# Substitutions in a nanobody against a STAS/SEC14 domain protein

The site poses a problem of mixed chemistry. On this mostly helical face of a STAS/SEC14 domain-containing protein from Desulfovibrionaceae, tyrosines and leucines lie among arginines and aspartates. A binder must cover the greasy side chains while leaving the charges either paired or in water.

Target sequence: MAVKVSITPNADHLLVKVAGEVRTVEDVVSYTTVFRPEAVRLGLRRVLLDYVDARFSLDYYDLREVAEIGVRKDFPQLGLRIAVVCRTEDLDRHRLFETIAANRSIVYRVFTAPDKALAWLLAS

Starting nanobody (VHH): EVQLVESGGGLVQAGGSLRLFCAASGFTLSNYLSAWLRQAPGKRREWVALIFPDGQTFPADSVKDRFTISRDNAKNTVSLQMNSLKPEDTAIYFCARLDFNFEFLWGQGTQVTVSS

In silico complex, binder last:
């Protein structure tokens, strides 16, 4: 099942919903290159990244590479604040990336409760 | 048989230091991602620090500048140096190996208790 992305602008954040199988670094790049320019164009610095319907098979080298690509593409300089919502069974994978991302000055935090994710996202 | 065995836990005063060790048997530790995680009573398990096969390390923000993960390939061990310990560092600390399929091998854990 191919990766699909939908983007919904709201008053104070961009909702990005990812669905399908995320198997490769290129799959991640494919949707980040769509939503990053949209956030900039719309002047929205807050992104709610919804992974509830996504399935990930990236290994830990892939996750490290994703963070490095984000730095090369100036993700930290865009000033984005990212809240992620994921399934509980995927939490360890996403929290591993959260730890890597923090070491690259990427503002990124993982939740399993959508209301807590949005509250954190809007609190600053 | 493959296994991870933690040691070095104990009771320490706030502001003190402790070094945890994790011995791997049945596999070569440097072929995998190794990590320390911890779990305090009533809380979810959290990542503390990770070390990649190539030696790159990633400490969690909560312990950045206080804890250092390292690996001794000759002894097939991973260790966690914990400095400036605080009562909130009190937890069971687990050594973990993560393979390419995100499958964990866990140690049994070692208790660290930081008194005020």
């Amino acid at each position: 099942m191919a990766v699909k992305v939908s983007i919904t602008p709201n008053a104070d954040h961009l909702l990005v919903k990812v669905a399908g199988e995320v198997r490769t670094v290129e799959d991640v790049v494919s949707y980040t290159t769509v939503f990053r320019p949209e956030a900039v164009r719309l002047g929205l610095r807050r992104v709610l990244l919804d992974y509830v319907d996504a399935r990930f098979s990236l290994d830990y080298y892939d996750l490290r590479e994703v963070a490095e690509i984000g730095v090369r593409k100036d993700f930290p300089q865009l000033g984005l604040r990212i809240a992620v919502v994921c399934r509980t069974e995927d939490l360890d994978r996403h929290r591993l990336f959260e730890t890597i991302a923090a070491n690259r000055s990427i503002v990124y935090r993982v939740f399993t409760a959508p209301d807590k994710a949005l509250a954190w996202l809007l609190a600053s | 048989e493959v296994q991870l065995v933690e040691s070095g836990g104990g009771l320490v005063q706030a502001g003190g230091s402790l070094r945890l060790f994790c011995a791997a048997s049945g596999f070569t530790l440097s072929n995998y991602l190794s990590a320390w995680l911890r779990q305090a009573p009533g809380k979810r398990r959290e990542w503390v620090a990770l070390i990649f096969p190539d030696g790159q390390t990633f400490p969690a923000d909560s312990v950045k500048d206080r804890f250092t993960i390292s690996r001794d390939n000759a002894k097939n061990t991973v260790s966690l140096q914990m400095n400036s310990l605080k009562p909130e560092d009190t937890a069971i600390y687990f050594c973990a190996r993560l393979d390419f399929n995100f499958e964990f091998l866990w140690g049994q854990g070692t208790q660290v208790t930081v008194s005020s």

Residues are numbered sequentially along each chain, without an antibody scheme. All structures and outcomes here are computed predictions, untested by experiment.

## F58Y and F100P

Phe58 in the binder's CDR2 rests against target Arg64, Ile100 and Asn103, while Phe100 in CDR3 meets target Tyr60 and Tyr61. Carrying F58Y and F100P, the binder is predicted to roughly match the starting design.

Tyr58 keeps the same partners, suggesting room for its hydroxyl. Pro100 leaves target Tyr61 but gains Asp59 and a backbone hydrogen bond with Tyr60, perhaps an even trade. The starting design remains the current lead.

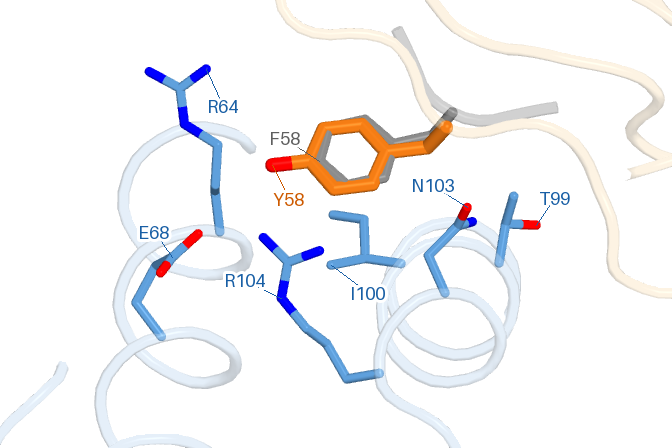
F58Y near target Arg64, Ile100 and Asn103, with the old side chain gray, the new one orange and target residues blue. Each close-up shows one of several predicted models, with close polar atoms joined by dashes; a bond that most other predictions lack is treated as absent in the text.

## D99E, F100Y and F102E

In CDR3, Asp99 grazes target Tyr60, Phe100 covers Tyr60 and Tyr61, and Phe102 lies against target Asp59, Leu63, Arg93 and Leu96. Modeled together, these substitutions appear to impair binding severely.

No reliable pose emerges. One plausible cost is placing a carboxylate beside the target's leucines and Asp59.

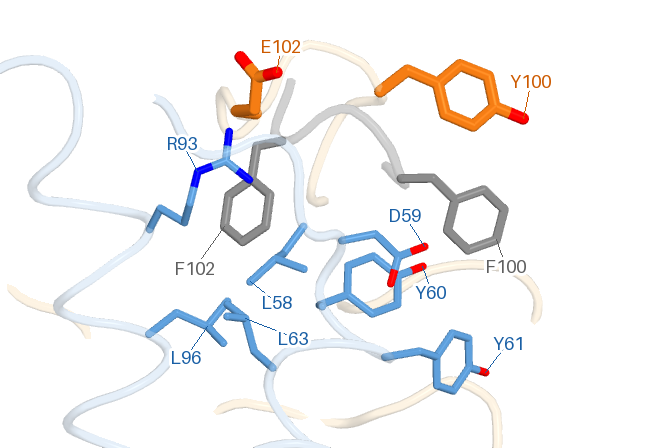
F102E and F100Y overlaid on the earlier pose, near target Asp59, Tyr60, Leu63 and Leu96.

## Y32N, P59T and F100L

Binder Tyr32 in CDR1 skims target Tyr60, binder Pro59 makes a backbone hydrogen bond to target Asn103, and Phe100 contacts the target's tyrosine pair. This variant is predicted to bind more tightly than the current lead.

Asn32 and Thr59 preserve the old contacts, and Leu100 adds target Asp59, although binder Pro53 leaves Tyr60. Leucine may fit better than a rigid ring, but its contribution is not isolated. All three substitutions carry forward.

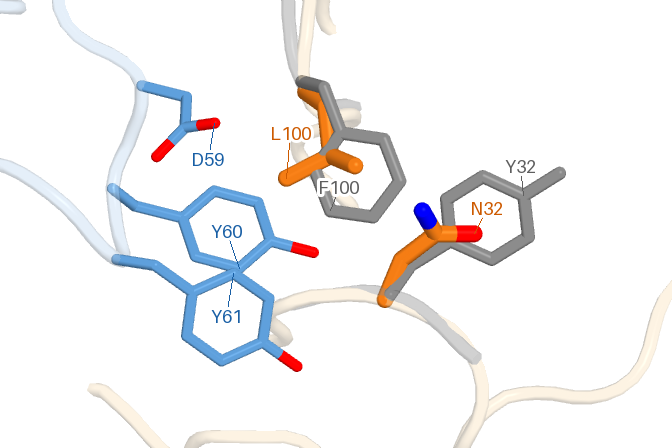
F100L and Y32N beside target Asp59, Tyr60 and Tyr61.

## L33Y and L98F

Binder Leu33 in CDR1 and Leu98 in CDR3 both press on target Tyr60, to which Leu33 also makes a backbone hydrogen bond. With aromatics at both positions, the binder is predicted to fall far short of the current lead.

Its placement is uncertain, but the larger rings may crowd Tyr60.

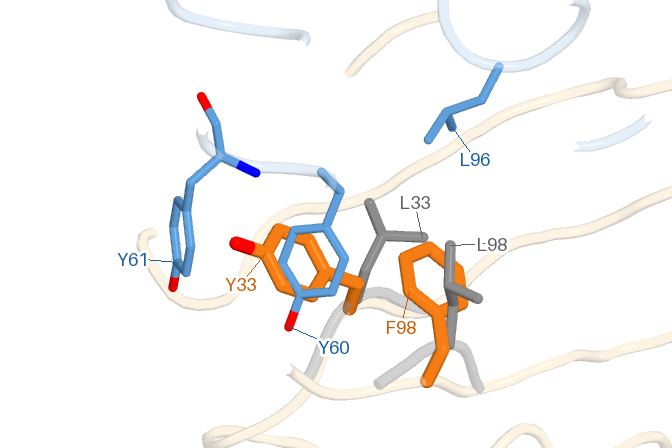
L33Y and L98F overlaid on the earlier pose, near target Tyr60, Tyr61 and Leu96.

## L50P and D99N

Leu50 in CDR2 touches target Thr99, and binder Asp99 only brushes target Tyr60. In the prediction, the L50P and D99N mutant looks like an improvement.

Pro50 now meets target Leu96, binder Pro53 regains Tyr60, and Asn99 stays peripheral. Proline may settle CDR2 into a better shape, though removing a charge could also matter. Both substitutions join the current lead.

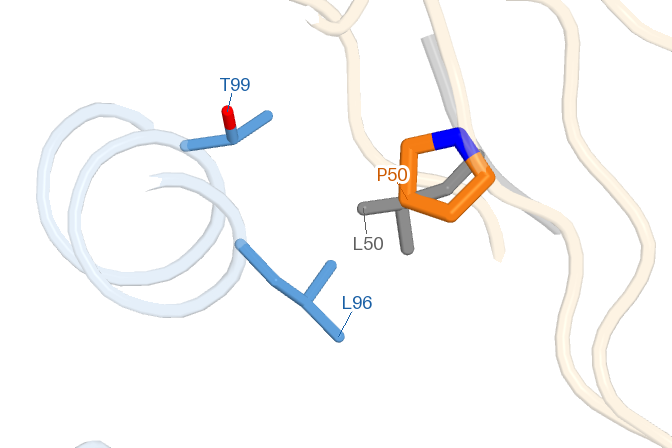
L50P beside target Leu96 and Thr99.

## L100P, F102I and F104I

Along CDR3, Leu100 spans target Asp59, Tyr60 and Tyr61, Phe102 covers the target's Leu63 and Leu96 patch, and Phe104 meets target Asp92. Carrying these substitutions, the binder is predicted to underperform the current lead.

Pro100 gains a backbone hydrogen bond but touches only Tyr60, Ile102 loses Asp59 and Leu96 while reaching Tyr60, and Ile104 keeps Asp92. The salt bridge from framework Arg45 to Asp92 also disappears. The smaller side chains probably cover this surface less fully.

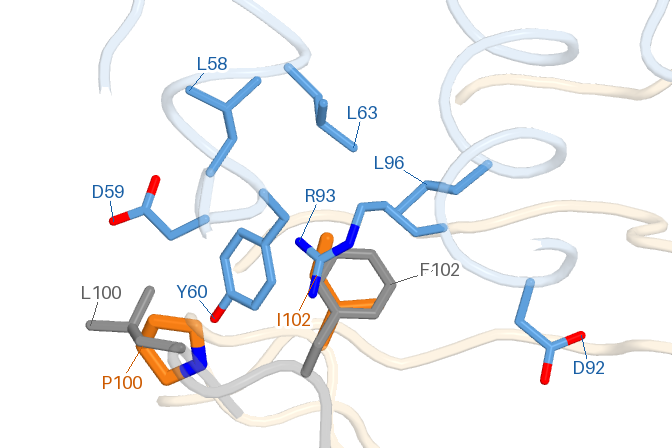
F102I and L100P near target Asp59, Tyr60, Leu63 and Leu96.

## F52L, L98F and L100Y

Phe52 in CDR2 sits among target Tyr60, Tyr61, Arg64 and Ile100, and binder Leu98 and Leu100 also border Tyr60. The modeled substitutions appear to weaken binding greatly.

Without a dependable pose the cause is unclear, though redistributing aromatic bulk could spoil the fit around Tyr60.

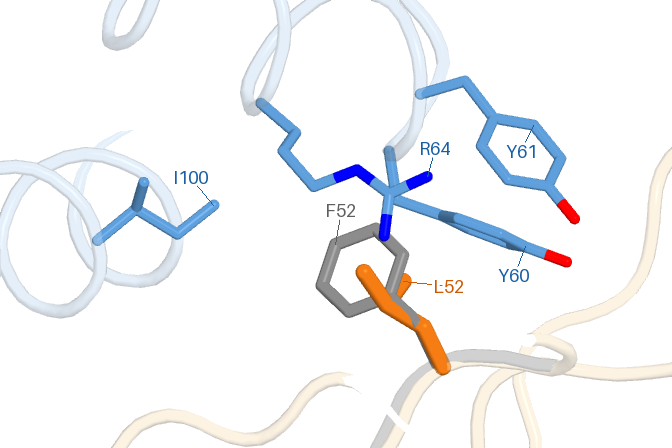
F52L overlaid on the earlier pose, among target Tyr60, Tyr61, Arg64 and Ile100.

## L33I, F58L and L100I

Binder Leu33 and Leu100 contact target Tyr60, while Phe58 reaches target Arg64, Ile100 and Asn103. The variant is predicted to bind far less tightly than the current lead.

Ile33 retains its contacts, Leu58 trades target Arg64 for Thr99, and binder Ile100 loses target Tyr61. Isoleucine's branching near the backbone may strain the loops, but these modest shifts do not explain so large a drop.

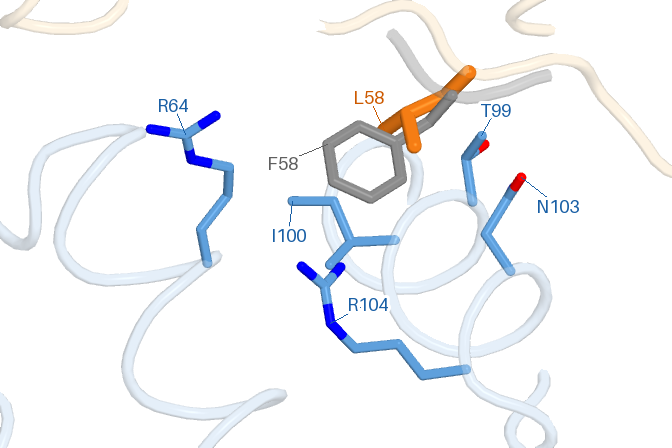
F58L near target Arg64, Thr99, Ile100 and Asn103.

## P50V and D54W

In CDR2, Pro50 touches target Leu96 and Asp54 forms a salt bridge with target Arg64. The binder with P50V and D54W is predicted to trail the current lead by a wide margin.

Val50 scarcely reaches Leu96. Trp54 lies against target Tyr60, Tyr61 and Arg64 but cannot pair charges, and framework Arg45 and Trp47 lose their polar links to target Asp92. The added packing apparently fails to repay these losses.

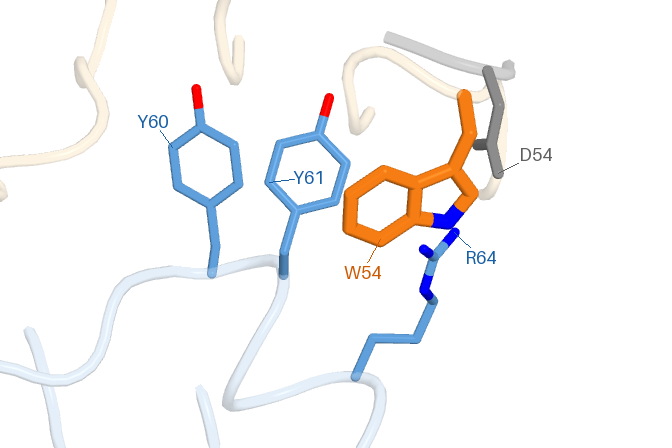
D54W beside target Tyr60, Tyr61 and Arg64.

## F52L and N99F

Binder Phe52 bridges the target's tyrosine pair, Arg64 and Ile100, whereas Asn99 hardly meets Tyr60. Computationally, this mutant looks like a large step backward.

No trustworthy complex emerges. A second setback involving F52L suggests that the ring matters, although neither variant tests it alone.

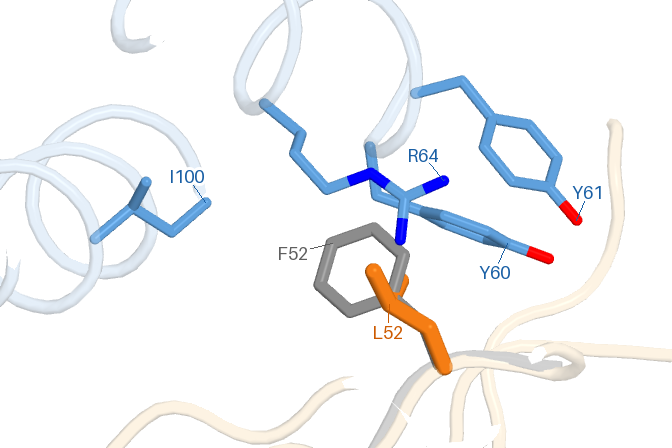
F52L placed on the earlier pose, with target Tyr60, Tyr61, Arg64 and Ile100.

## N32K and Q56W

Binder Asn32 lies at the fringe of target Tyr60, and Gln56 in CDR2 hydrogen-bonds to target Arg64. Carrying N32K and Q56W, the binder is predicted to underperform the current lead badly.

Lys32 stays marginal. Trp56 replaces the hydrogen bond with packing, while binder Phe58 loses Arg64 and Phe52 loses target Ile100. The bulky indole may disturb its neighbors as well as deprive the arginine of a polar partner.

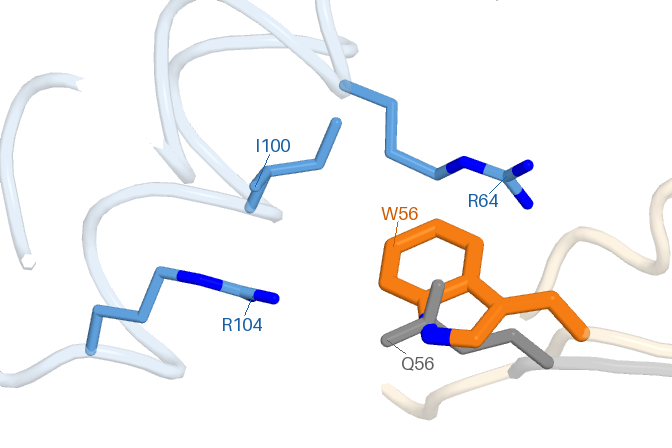
Q56W near target Arg64, Ile100 and Arg104.

## T59Y and N101S

Binder Thr59 bonds through its backbone to target Asn103, and Asn101 in CDR3 has no lasting target contact. These substitutions appear to leave modeled binding about the same.

Tyr59 keeps the bond, which presumably needs no particular side chain, and Ser101 remains unengaged. Neither is carried forward.

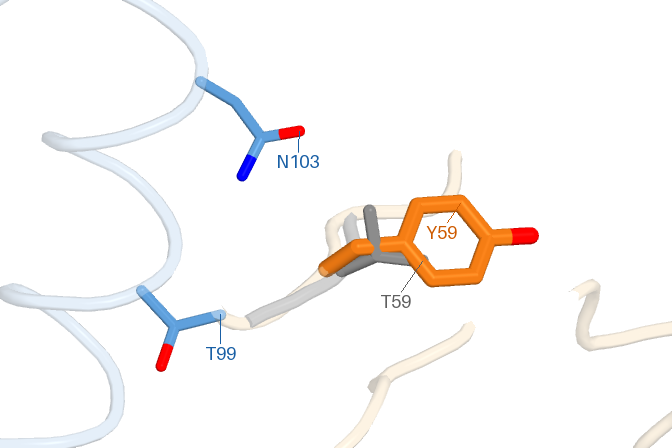
T59Y beside target Thr99 and Asn103.

## L33W and F104Y

Binder Leu33 holds target Tyr60, and Phe104 rests on target Asp92. The variant is predicted to bind much less tightly than the current lead.

Its pose is unresolved. As with L33Y, a large ring may not fit beside Tyr60, though F104Y could contribute.

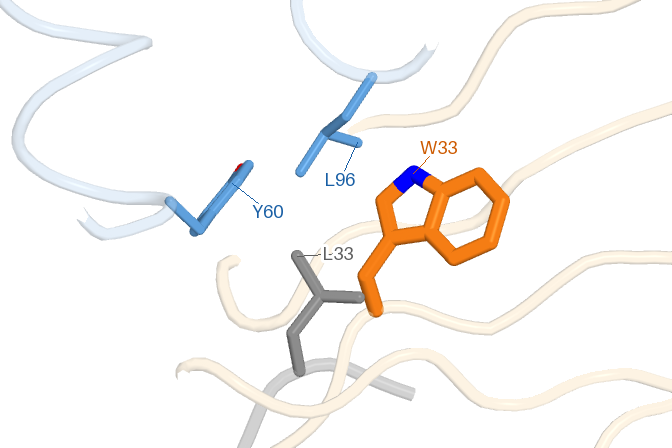
L33W near target Tyr60 and Leu96.

## F58S, L98H and L100F

Binder Phe58 covers target Arg64, Ile100 and Asn103, while Leu98 and Leu100 adjoin target Tyr60. The substituted binder is expected to fall far behind the current lead.

There is no credible pose to inspect. Serine and histidine may sacrifice nonpolar packing, but the three effects cannot be separated.

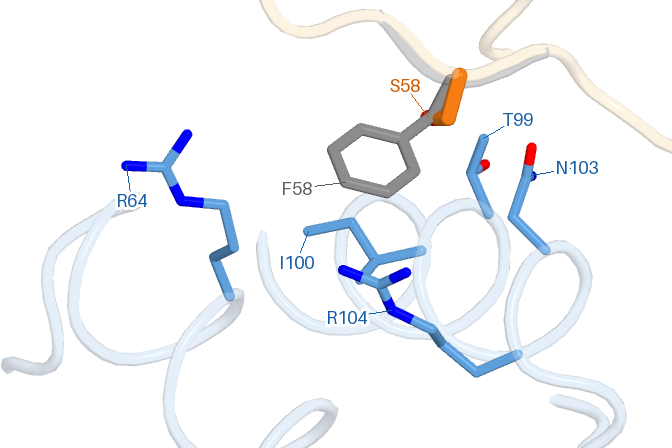
F58S overlaid on the earlier pose, near target Arg64, Ile100 and Asn103.

## T59V, F102I and F104L

Binder Thr59 bonds to target Asn103, Phe102 contacts target Asp59, Leu63, Arg93 and Leu96, and Phe104 meets target Asp92. This mutant looks like a step backward in the prediction.

Val59 keeps the backbone bond, Ile102 exchanges Asp59 for Tyr60, and Leu104 nearly loses Asp92. Shrinking both CDR3 rings again seems costly, despite a new backbone bond from binder Leu100 to Tyr60.

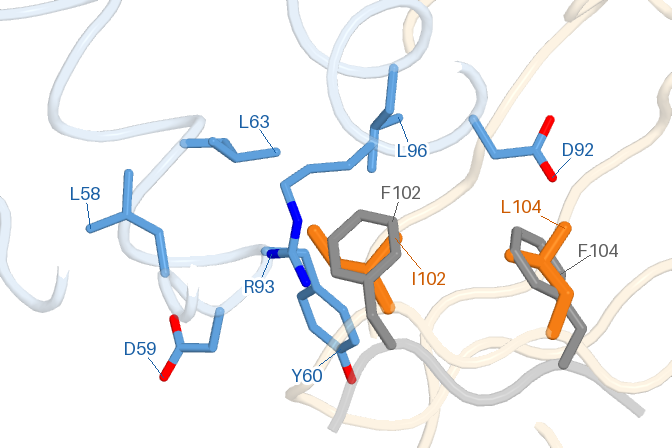
F102I and F104L near target Leu63, Asp92, Arg93 and Leu96.

## T59Y and F102P

Binder Thr59 links to target Asn103, and Phe102 occupies the target's leucine patch. Carrying T59Y and F102P, the binder is predicted to perform far worse than the current lead.

The pose is uncertain. Since T59Y is tolerated alongside N101S, suspicion falls on Pro102, which removes the ring and constrains the backbone.

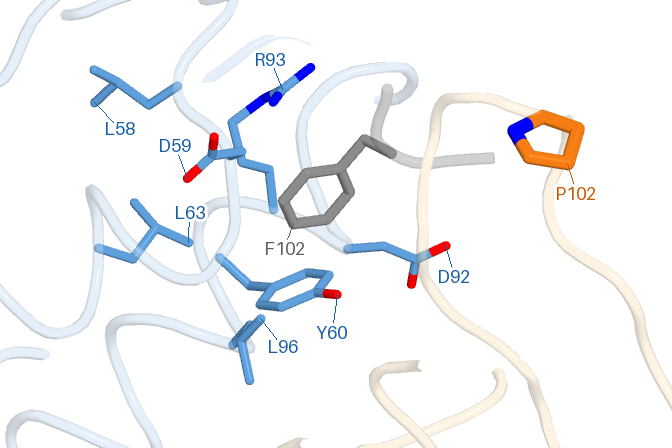
F102P overlaid on the earlier pose, near target Asp59, Leu63, Arg93 and Leu96.

## D54E, F58E and N99D

Binder Asp54 pairs with target Arg64, Phe58 lies against that arginine, Ile100 and Asn103, and binder Asn99 grazes target Tyr60. Modeled binding appears essentially unchanged.

Glu54 preserves the salt bridge, and Asp99 stays peripheral. Glu58 leaves Arg64 but keeps its other partners and pairs with target Arg104, which may offset losing the ring. The current lead stands.

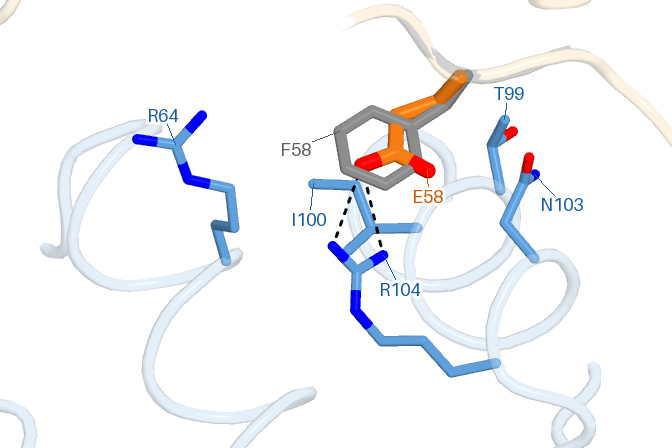
F58E near target Arg64, Ile100, Asn103 and Arg104.

## The resulting design

The best design carries Y32N, L50P, P59T, D99N and F100L. It is predicted to bind far better than the starting nanobody, with a confidently modeled interface.

Final sequence: EVQLVESGGGLVQAGGSLRLFCAASGFTLSNNLSAWLRQAPGKRREWVAPIFPDGQTFTADSVKDRFTISRDNAKNTVSLQMNSLKPEDTAIYFCARLNLNFEFLWGQGTQVTVSS

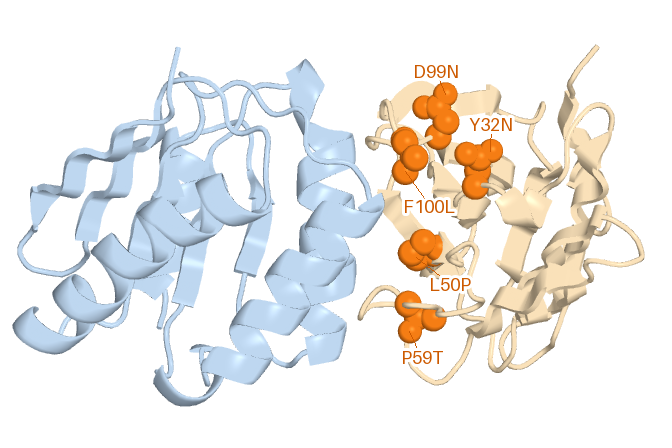
The final complex, with the target pale blue, the binder pale orange and substituted side chains as orange spheres.

## What this target wants

Every variant combines substitutions, so preferences at single positions are inferences. Around target Tyr60 and Tyr61, the predictions favor leucines at binder positions 33, 98 and 100, together with Phe52 and Pro53. At target Arg64, they favor an acid at binder position 54 and a hydrogen-bonding partner such as Gln56.

Across target Leu63, Asp92 and Leu96, the preferred arrangement uses binder Phe102, Phe104 and Pro50, supported by framework Arg45 and Trp47. Binder position 58 appears to accept either an aromatic ring or a glutamate that reaches target Arg104, while position 59 acts through its backbone and tolerates varied side chains.

The predictions disfavor combinations that put rings at binder positions 33 or 98, shrink Phe52, strip the rings from 102 and 104, or replace the polar partners of target Arg64 with tryptophan.